Substitutions in a nanobody designed against an aconitase X swivel domain protein

The target was an aconitase X swivel domain-containing protein from Phyllobacteriaceae, and the sequence used may represent a single domain of it. The binder was a nanobody (VHH), numbered here sequentially along its chain rather than by an antibody scheme. All structures and binding outcomes below are in silico predictions based on modelled interfaces, and none was measured.

Target sequence: MTPSDVRTTGVDVLVPGQCCGKPMQIEPLSFWGGFDSSDGRVIDRFHPAHTISLTGHILFMAHARGSSSGASVLAEAIRLRTAPAAFCLLQRDAIIAIGAMVAQRLYALPCPVLVFRDADRWSDLATQNRLRIDATPDGVDIEA

Starting nanobody sequence: EVQLVESGGGLVQAGGSLRLSCVASGIDISKYAIAWYRQPPGNERDWVATIYRDIKSAADSVKGRFTVSRDNAKNTLYLQMNSLEPEDTATYYCWDNYNNIWGQGTLVTVSS

Predicted starting complex, target first:
């Protein structure tokens, strides 16, 4: 039995949903001011991922930056289909979770938000070529 | 692989109704989010309605007039469009959120 065949333990589901995509690990980013919802690119000139498209990626980010209006930026990006497909975090983040929850309520478009307790597992998954995520309120399956 | 095929578009007078269909293969539409988008001539695609498991949602501009539904036995998504207006003229697409797969689209033209 491979890790992809079993319920992933040590992962909290902040926002449920399903997606698949290529993982991408970035340094913490503020979606307010650092991300353009119209094209899905990092616009913070000092961020190492400046100009990189996050669209459709399963985003591995230890935590977000900023505490302001990033939720509305994320929700709009989900509606426009320019957002990451999912968020894999090491810390709970209310702004990311709220943005994803708002989009699910308004548009019925899921963008799962997960918090990993095990940083080694998190790092390993971030290096895979493709992940499939199936997250419910009770738990998550992640396949590589 | 996953394939989505839309049908049911056509020319209809303002105030009329149409039902669009999106037949899916390679994906179980009862489990994954499938959405309707539309692209008016010369404009960007715009979200219309989504069905996700037992949740439905529609854009404010079509709320009360358009209803998304599905028939799981036929693996088919529907968009019932009532009280059509000229502003509803667009190519309508279904979209598989999970795999990021689009159908080819079906044209709806609403005339006065």
């Amino acid at each position: 039995m491979t890790p992809s065949d079993v319920r992933t333990t040590g992962v909290d589901v902040l926002v449920p949903g399903q997606c698949c995509g290529k993982p991408m690990q970035i340094e913490p980013l503020s979606f307010w001011g650092g991300f353009d919802s119209s094209d899905g690119r990092v616009i913070d000139r000092f961020h190492p991922a400046h100009t990189i498209s996050l669209t459709g990626h399963i985003l591995f980010m230890a935590h977000a930056r900023g505490s302001s209006s990033g939720a509305s930026v994320l929700a709009e990006a989900i509606r426009l289909r320019t957002a990451p497909a999912a968020f894999c975090l090491l810390q709970r983040d209310a702004i990311i979770a709220i943005g994803a929850m708002v989009a699910q309520r308004l548009y019925a478009l899921p963008c799962p938000v997960l918090v990993f307790r095990d940083a080694d597992r998190w790092s390993d998954l971030a290096t895979q070529n493709r992940l499939r995520i199936d997250a419910t309120p009770d738990g998550v399956d992640i396949e590589a | 692989e996953v394939q989505l095929v839309e049908s049911g578009g056509g020319l209809v007078q303002a105030g009329g109704s149409l039902r669009l269909s999106c037949v899916a293969s390679g994906i179980d539409i009862s489990k994954y989010a499938i959405a309707w988008y539309r692209q008016p001539p010369g404009n960007e695609r715009d979200w219309v309605a989504t069905i996700y498991r037992d949740i439905k949602s529609a854009a404010d501009s079509v709320k009360g007039r358009f209803t998304v539904s599905r028939d799981n036995a036929k693996n088919t998504l529907y968009l019932q469009m009532n009280s059509l207006e000229p502003e509803d003229t667009a190519t309508y697409y279904c979209w598989d959120n999970y795999n990021n797969i689009w159908g080819q689209g079906t044209l709806v033209t609403v005339s006065s």

The site combined three parts of the target: a strand carrying Gln18 to Cys20, with Arg132 to Asp134 on another strand nearby; a helix ending in Gln104 to Tyr107 and continuing into a loop from Ala108 to Pro110; and a basic patch at Arg79 and Arg81.

In the starting model, the binder's CDR1 placed Tyr32 against target Gln18 and Ala33 against Pro110. In CDR2, Thr50 and Ser57 hydrogen-bonded to the target backbone at Tyr107 and Leu106, respectively, while Tyr52 bonded to Gln18 and lay across Gln104, Ala108 and Pro110. CDR3 set Tyr98 against target Gln18, Cys19 and Arg132, and Trp95 joined framework residues Tyr37 and Trp102 around target Arg81. Each round introduced substitutions into the best design so far, termed the parent sequence, and was judged against it.

1. Tyr32Lys + Ile55Tyr + Ser57Asn was predicted to be damaging. Binder Lys32 still rested on target Gln18, and Asn57 bonded to the backbone of Arg105 and Leu106 but left Tyr107. Tyr55 only grazed target Gln104 and Ala108, whereas isoleucine had sat against Ala108. Binder Lys31 gained a backbone hydrogen bond to target Gln18 as Tyr52 lost its own bond to that residue. The new polar contacts apparently did not repay these losses, and the starting design remained the parent sequence.

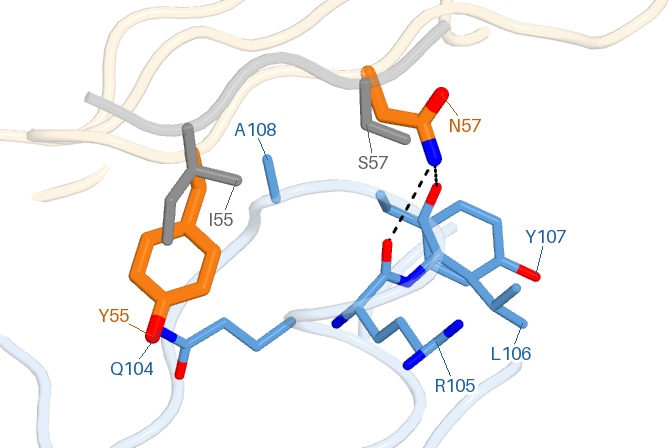
Ser57Asn and Ile55Tyr beside target Gln104 to Ala108, with old side chains in gray, new ones in orange and target residues in blue. These views use one predicted model apiece and draw its polar contacts as dashes; the text counts only contacts that most of the models share.

2. With Ala33Pro + Tyr52Lys, the modelled interface deteriorated severely, and no reliable binding arrangement emerged. Both binder positions had leaned on target Pro110. Lysine lacks the flat ring with which Tyr52 covered that surface, and proline removes a backbone NH from CDR1, so either could have been responsible.

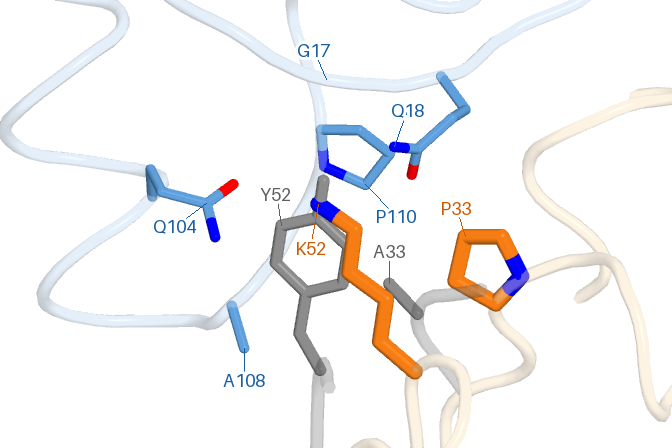
Tyr52Lys and Ala33Pro, shown with target Gln18, Gln104, Ala108 and Pro110.

3. Ala33Phe + Trp95Leu was predicted to be highly damaging, leaving the nanobody without a dependable placement. Phenylalanine may have been too large for the space that Ala33 occupied against target Pro110. Leucine, meanwhile, could not supply the broad aromatic face that Trp95 had offered to target Arg81.

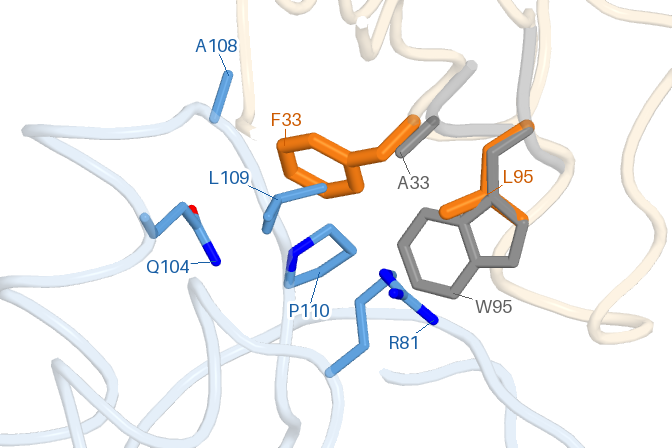
Ala33Phe and Trp95Leu near target Arg81 and Pro110, with the variant superposed on the earlier pose.

4. Tyr32Thr + Thr50Glu + Tyr52Phe + Tyr98Leu was predicted to be tolerated, with essentially no net change, but the nanobody docked differently. Binder Glu50 gave up the backbone bond to target Tyr107 and formed salt bridges with Arg130 and Arg132. Phe52 moved onto target Cys20, Arg132 to Asp134 and Glu143, Thr32 bonded to Glu143, and Leu98 made only glancing contact. The result therefore said little about how these residues would suit the original arrangement, and the parent sequence was kept.

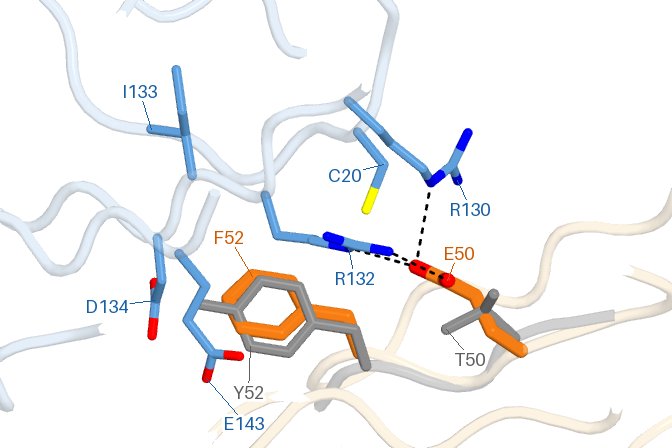
Tyr52Phe and Thr50Glu with target Cys20, Arg130, Arg132 to Asp134 and Glu143, the old binder being superposed on the new pose.

5. Ala33Glu + Tyr52His caused the modelled interface to deteriorate sharply, and the complex could not be placed with confidence. Glutamate put a charge where the binder's methyl group had met nonpolar target Pro110. Histidine is shorter than tyrosine and may have been unable both to cover the target loop and to reach Gln18.

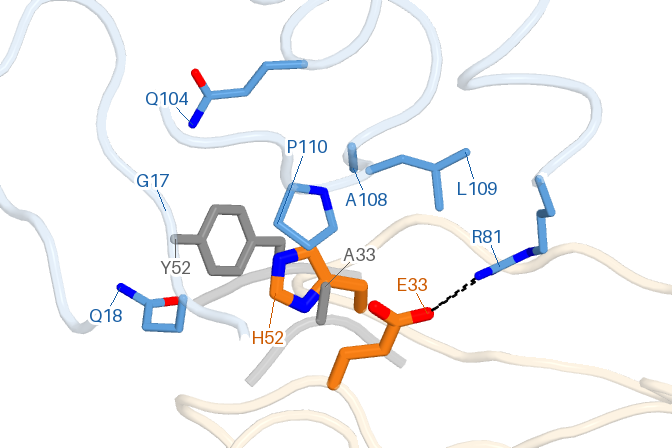
Tyr52His and Ala33Glu, shown with target Gln18, Arg81 and Ala108 to Pro110.

6. Tyr32Asn + Ala35Pro was predicted to be severely damaging and yielded no trustworthy complex. Asparagine removed the binder ring that had rested on target Gln18. Ala35 had scarcely reached target Leu109, so any harm from proline more plausibly came from distorting the nanobody's own strand.

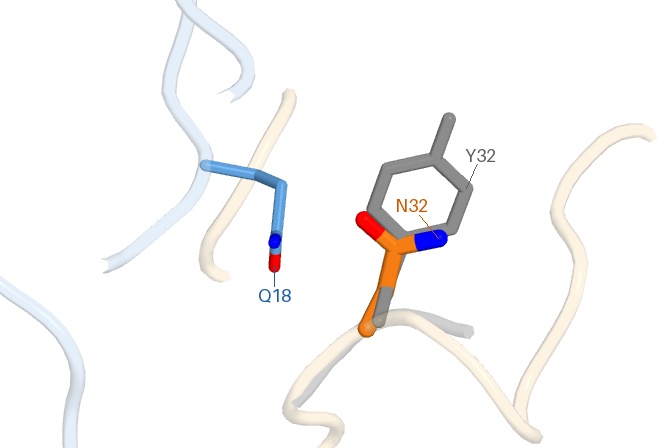
Tyr32Asn beside target Gln18.

7. After Tyr52Val + Ser57Asp + Tyr98Glu, the modelled interface deteriorated greatly and its geometry became uncertain. The binder lost both tyrosines that had met target Gln18. Aspartate, normally unable to donate a hydrogen bond, was also a poor stand-in for Ser57 near the carbonyl oxygens at the end of the target helix. Any benefit from placing Glu98 near target Arg132 was not evident.

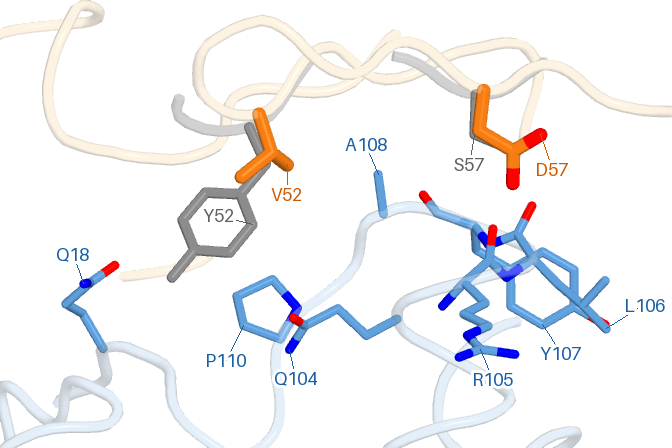
Tyr52Val and Ser57Asp with target Gln18, Gln104 to Ala108 and Pro110, the variant being superposed on the earlier pose.

8. Lys31Ile + Tyr32Phe was predicted to be advantageous. Binder Ile31, like the lysine before it, only brushed target Gln18, and Phe32 preserved the ring contact with that residue, suggesting that the hydroxyl was dispensable. Binder Tyr98 gained contact with target Cys20, but this had also occurred in round 1, so the contacts did not clearly explain the gain. Both substitutions entered the parent sequence.

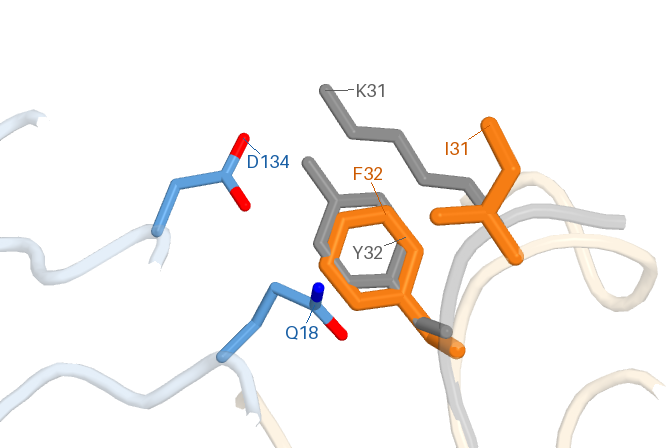
Tyr32Phe and Lys31Ile, shown with target Gln18 and Asp134.

9. Tyr52His + Ser57Asp was predicted to be strongly damaging, with no credible docking. The pair altered two CDR2 anchors, the tyrosine spanning target Gln18 and Pro110 and the serine bonded to the Leu106 backbone. Each substitution had appeared in an earlier unfavorable combination, but their effects remained inseparable.

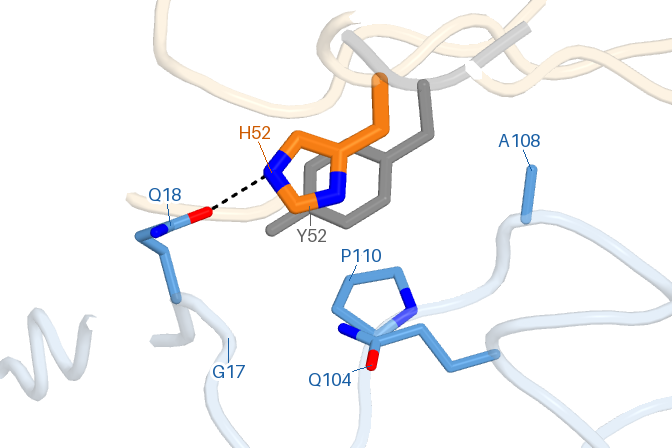
Tyr52His among target Gly17, Gln18, Gln104, Ala108 and Pro110.

10. With Phe32Tyr + Arg53Gln + Ile55Gln, the modelled interface improved. The restored binder Tyr32 still lay on target Gln18, and position 53 remained marginal to that residue. Gln55 kept isoleucine's contact with target Ala108 and added hydrogen bonds to the backbone of Gln104 and Arg105. An amide is well suited to the exposed carbonyls at a helix end, making this a plausible contribution, although binder Asp46 also gained a salt bridge with target Arg79. The variant became the parent sequence.

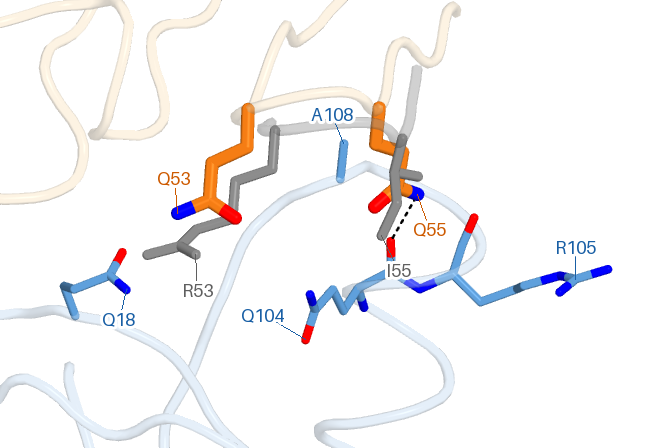
Ile55Gln and Arg53Gln, shown with target Gln18, Gln104, Arg105 and Ala108.

11. Ala33Tyr + Gln55Glu was predicted to be highly damaging. Binder Glu55 exchanged the backbone hydrogen bonds for a salt bridge with target Arg105, while Tyr33 spread over Leu109 and Pro110, and Tyr32 gained a bond to Asp134. On the framework side, however, Tyr37 lost its hold on target Arg79 and Arg81, and the Asp46 salt bridge disappeared. The larger residue at position 33 may have tilted the nanobody away from the basic patch. The parent sequence was unchanged.

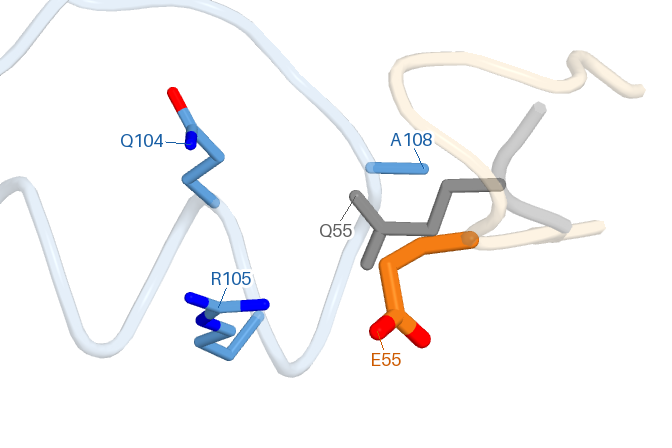
Gln55Glu beside target Gln104, Arg105 and Ala108.

12. Under Ala35Lys + Tyr98Phe, the modelled interface deteriorated drastically, and no well-defined complex remained. Binder Tyr98 had lain along target Gln18 to Cys20, pairing its backbone with that of Cys20, which phenylalanine could in principle also do. Lys35 brought a long, charged chain close to nonpolar target Leu109 and was perhaps the more disruptive change.

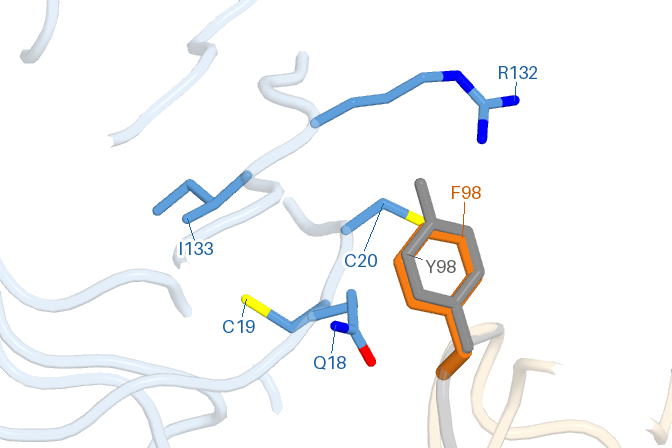
Tyr98Phe with target Gln18 to Cys20, Arg132 and Ile133, the variant being superposed on the earlier pose.

13. Ala35Leu + Gln55Asn + Ser57Tyr + Asn97Tyr was predicted to be very damaging and gave no convincing placement. Binder positions 35, 57 and 97, which had faced target Leu109, Tyr107 and Pro110 respectively, all became bulkier and may have crowded the interface. Asparagine retained an amide at position 55 but had less reach toward the target backbone.

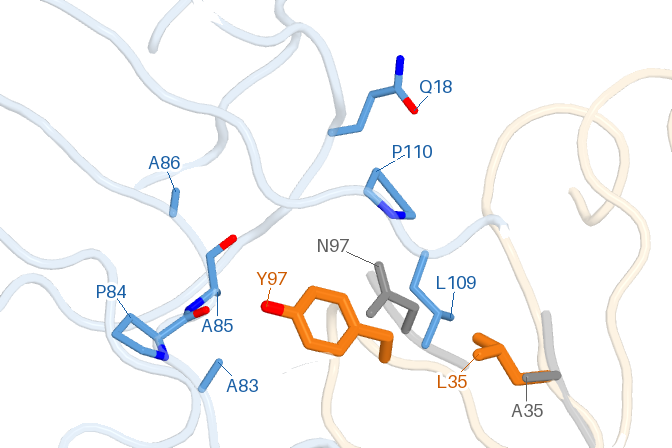
Asn97Tyr and Ala35Leu near target Gln18, Ala83 to Ala86, Leu109 and Pro110, with the variant superposed on the earlier pose.

14. Ile31Arg + Ile34Met + Ser57Ala + Ala58Tyr was predicted to be advantageous. Where isoleucine had only skimmed target Gln18, binder Arg31 formed a salt bridge with Asp134. Ala57 surrendered the bond to the target Leu106 backbone but stayed against Tyr107, suggesting that small size mattered more there than a hydroxyl. Positions 34 and 58 had no persistent target contact before or after. The salt bridge was the most visible gain, though its effect was not isolated, and all four substitutions were carried forward.

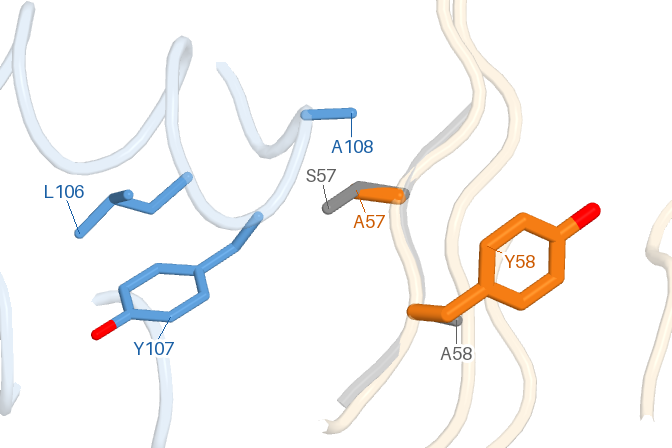
Ser57Ala and Ala58Tyr, shown with target Leu106, Tyr107 and Ala108.

15. The modelled interface deteriorated severely with Ala33Ile + Ala57Tyr + Asn99Arg, and the binder's position was left unresolved. The binder's alanines against target Pro110 and Tyr107 both gave way to larger residues, again consistent with crowding. Asn99 had been peripheral to target Cys20, and the role of its replacement was unclear.

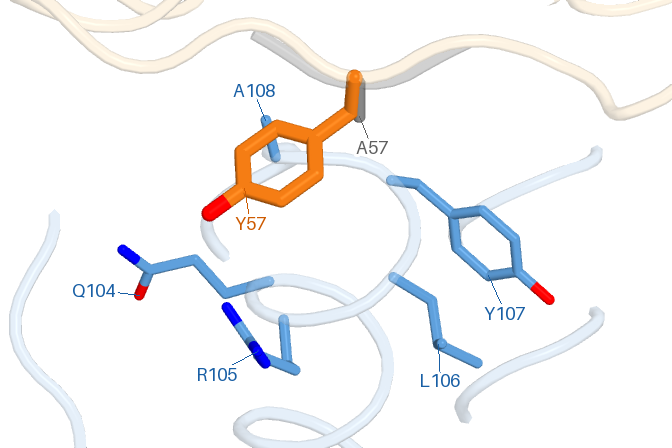
Ala57Tyr beside target Gln104 to Ala108, with the variant superposed on the earlier pose.

16. Gln55Leu + Trp95Asp + Tyr98Met was predicted to be heavily damaging, and no secure docking was found. Leucine could not reproduce the bonds from binder Gln55 to the target helix, and methionine removed the ring along target Gln18 to Cys20. Aspartate offered a complementary charge to target Arg81, but none of the surface of tryptophan.

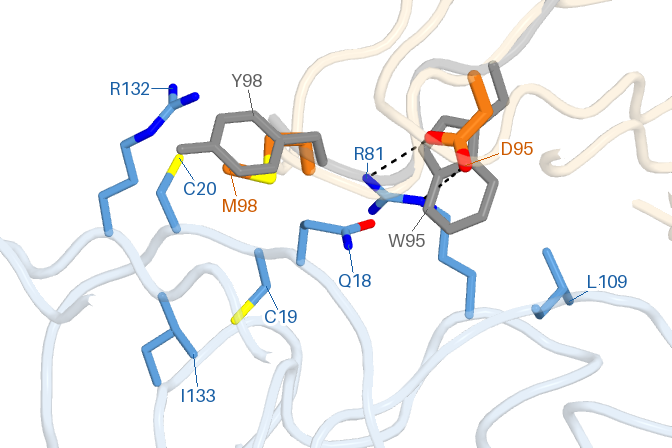
Tyr98Met and Trp95Asp, shown with target Gln18 to Cys20, Arg81, Leu109 and Arg132.

17. Gln55Leu + Tyr98Phe also made the modelled interface deteriorate greatly. Binder Phe98 preserved the contacts with target Gln18 to Cys20, including the backbone pairing, and added one with Arg132. Leu55 touched target Gln104 but lost the backbone hydrogen bonds and the contact with Ala108, and the salt bridge from binder Asp46 to target Arg79 vanished. This pointed toward position 55, although a cost from removing the tyrosine hydroxyl could not be excluded.

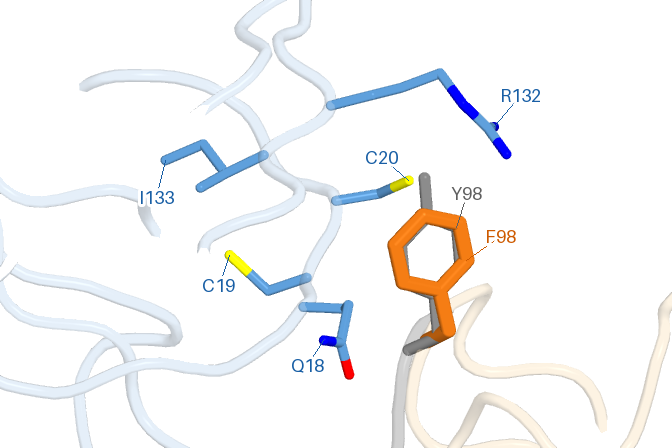
Tyr98Phe beside target Gln18 to Cys20, Arg132 and Ile133.

18. Arg31Lys + Thr50Glu + Tyr52Met + Trp95Arg was predicted to be severely damaging, producing no reliable model of the complex. Lys31 conserved the binder's charge near target Asp134, but Glu50 and Met52 replaced the residues bonded to the Tyr107 backbone and to Gln18. Arg95 placed a positive charge opposite target Arg81, where repulsion would be expected.

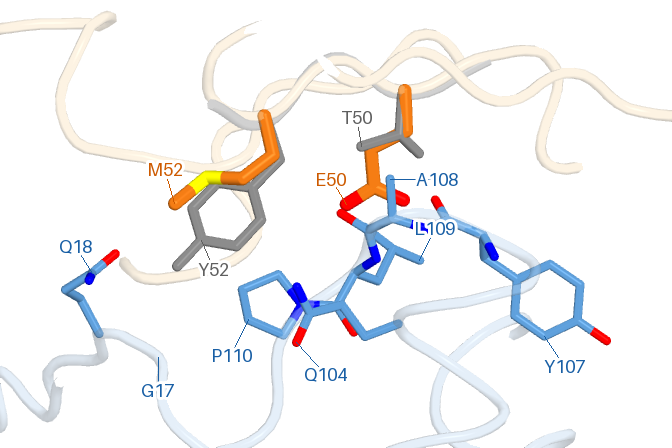
Tyr52Met and Thr50Glu with target Gln18, Gln104 and Tyr107 to Pro110, the variant being superposed on the earlier pose.

The best design overall came from round 14. It differed from the start by Lys31Arg + Ile34Met + Arg53Gln + Ile55Gln + Ser57Ala + Ala58Tyr, and its interface was modelled with confidence and predicted to be much improved.

Final nanobody sequence: EVQLVESGGGLVQAGGSLRLSCVASGIDISRYAMAWYRQPPGNERDWVATIYQDQKAYADSVKGRFTVSRDNAKNTLYLQMNSLEPEDTATYYCWDNYNNIWGQGTLVTVSS

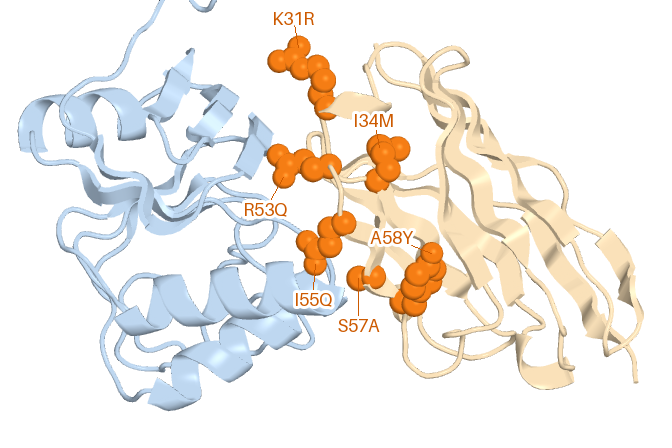
The whole final complex, with the target in pale blue, the binder in pale orange and side chains differing from the start as orange spheres.

Because substitutions were always combined, the preferences of this target are inferences about individual positions. The predictions favored aromatic binder residues over its main surfaces: Tyr52 between target Gln18 and the Ala108 to Pro110 loop, Tyr98 along Gln18 to Cys20, tyrosine or phenylalanine at position 32 against Gln18, and Trp95 and Trp102 against Arg81. They favored neutral hydrogen-bond donors at the end of the target helix, namely binder Thr50 and Gln55. Charge was best placed at the edges, with binder Arg31 facing target Asp134 and Asp46 facing Arg79, supported by framework Tyr37 and Trp47.

The predictions also favored keeping the binder small at positions 33, 35 and 57, with alanine at each, or serine at 57. They weighed against bulk, charge or proline at those positions wherever tried, against removing the rings at 52, 95 and 98 in this binding arrangement, and against exchanging Gln55 for a shorter, acidic or nonpolar side chain.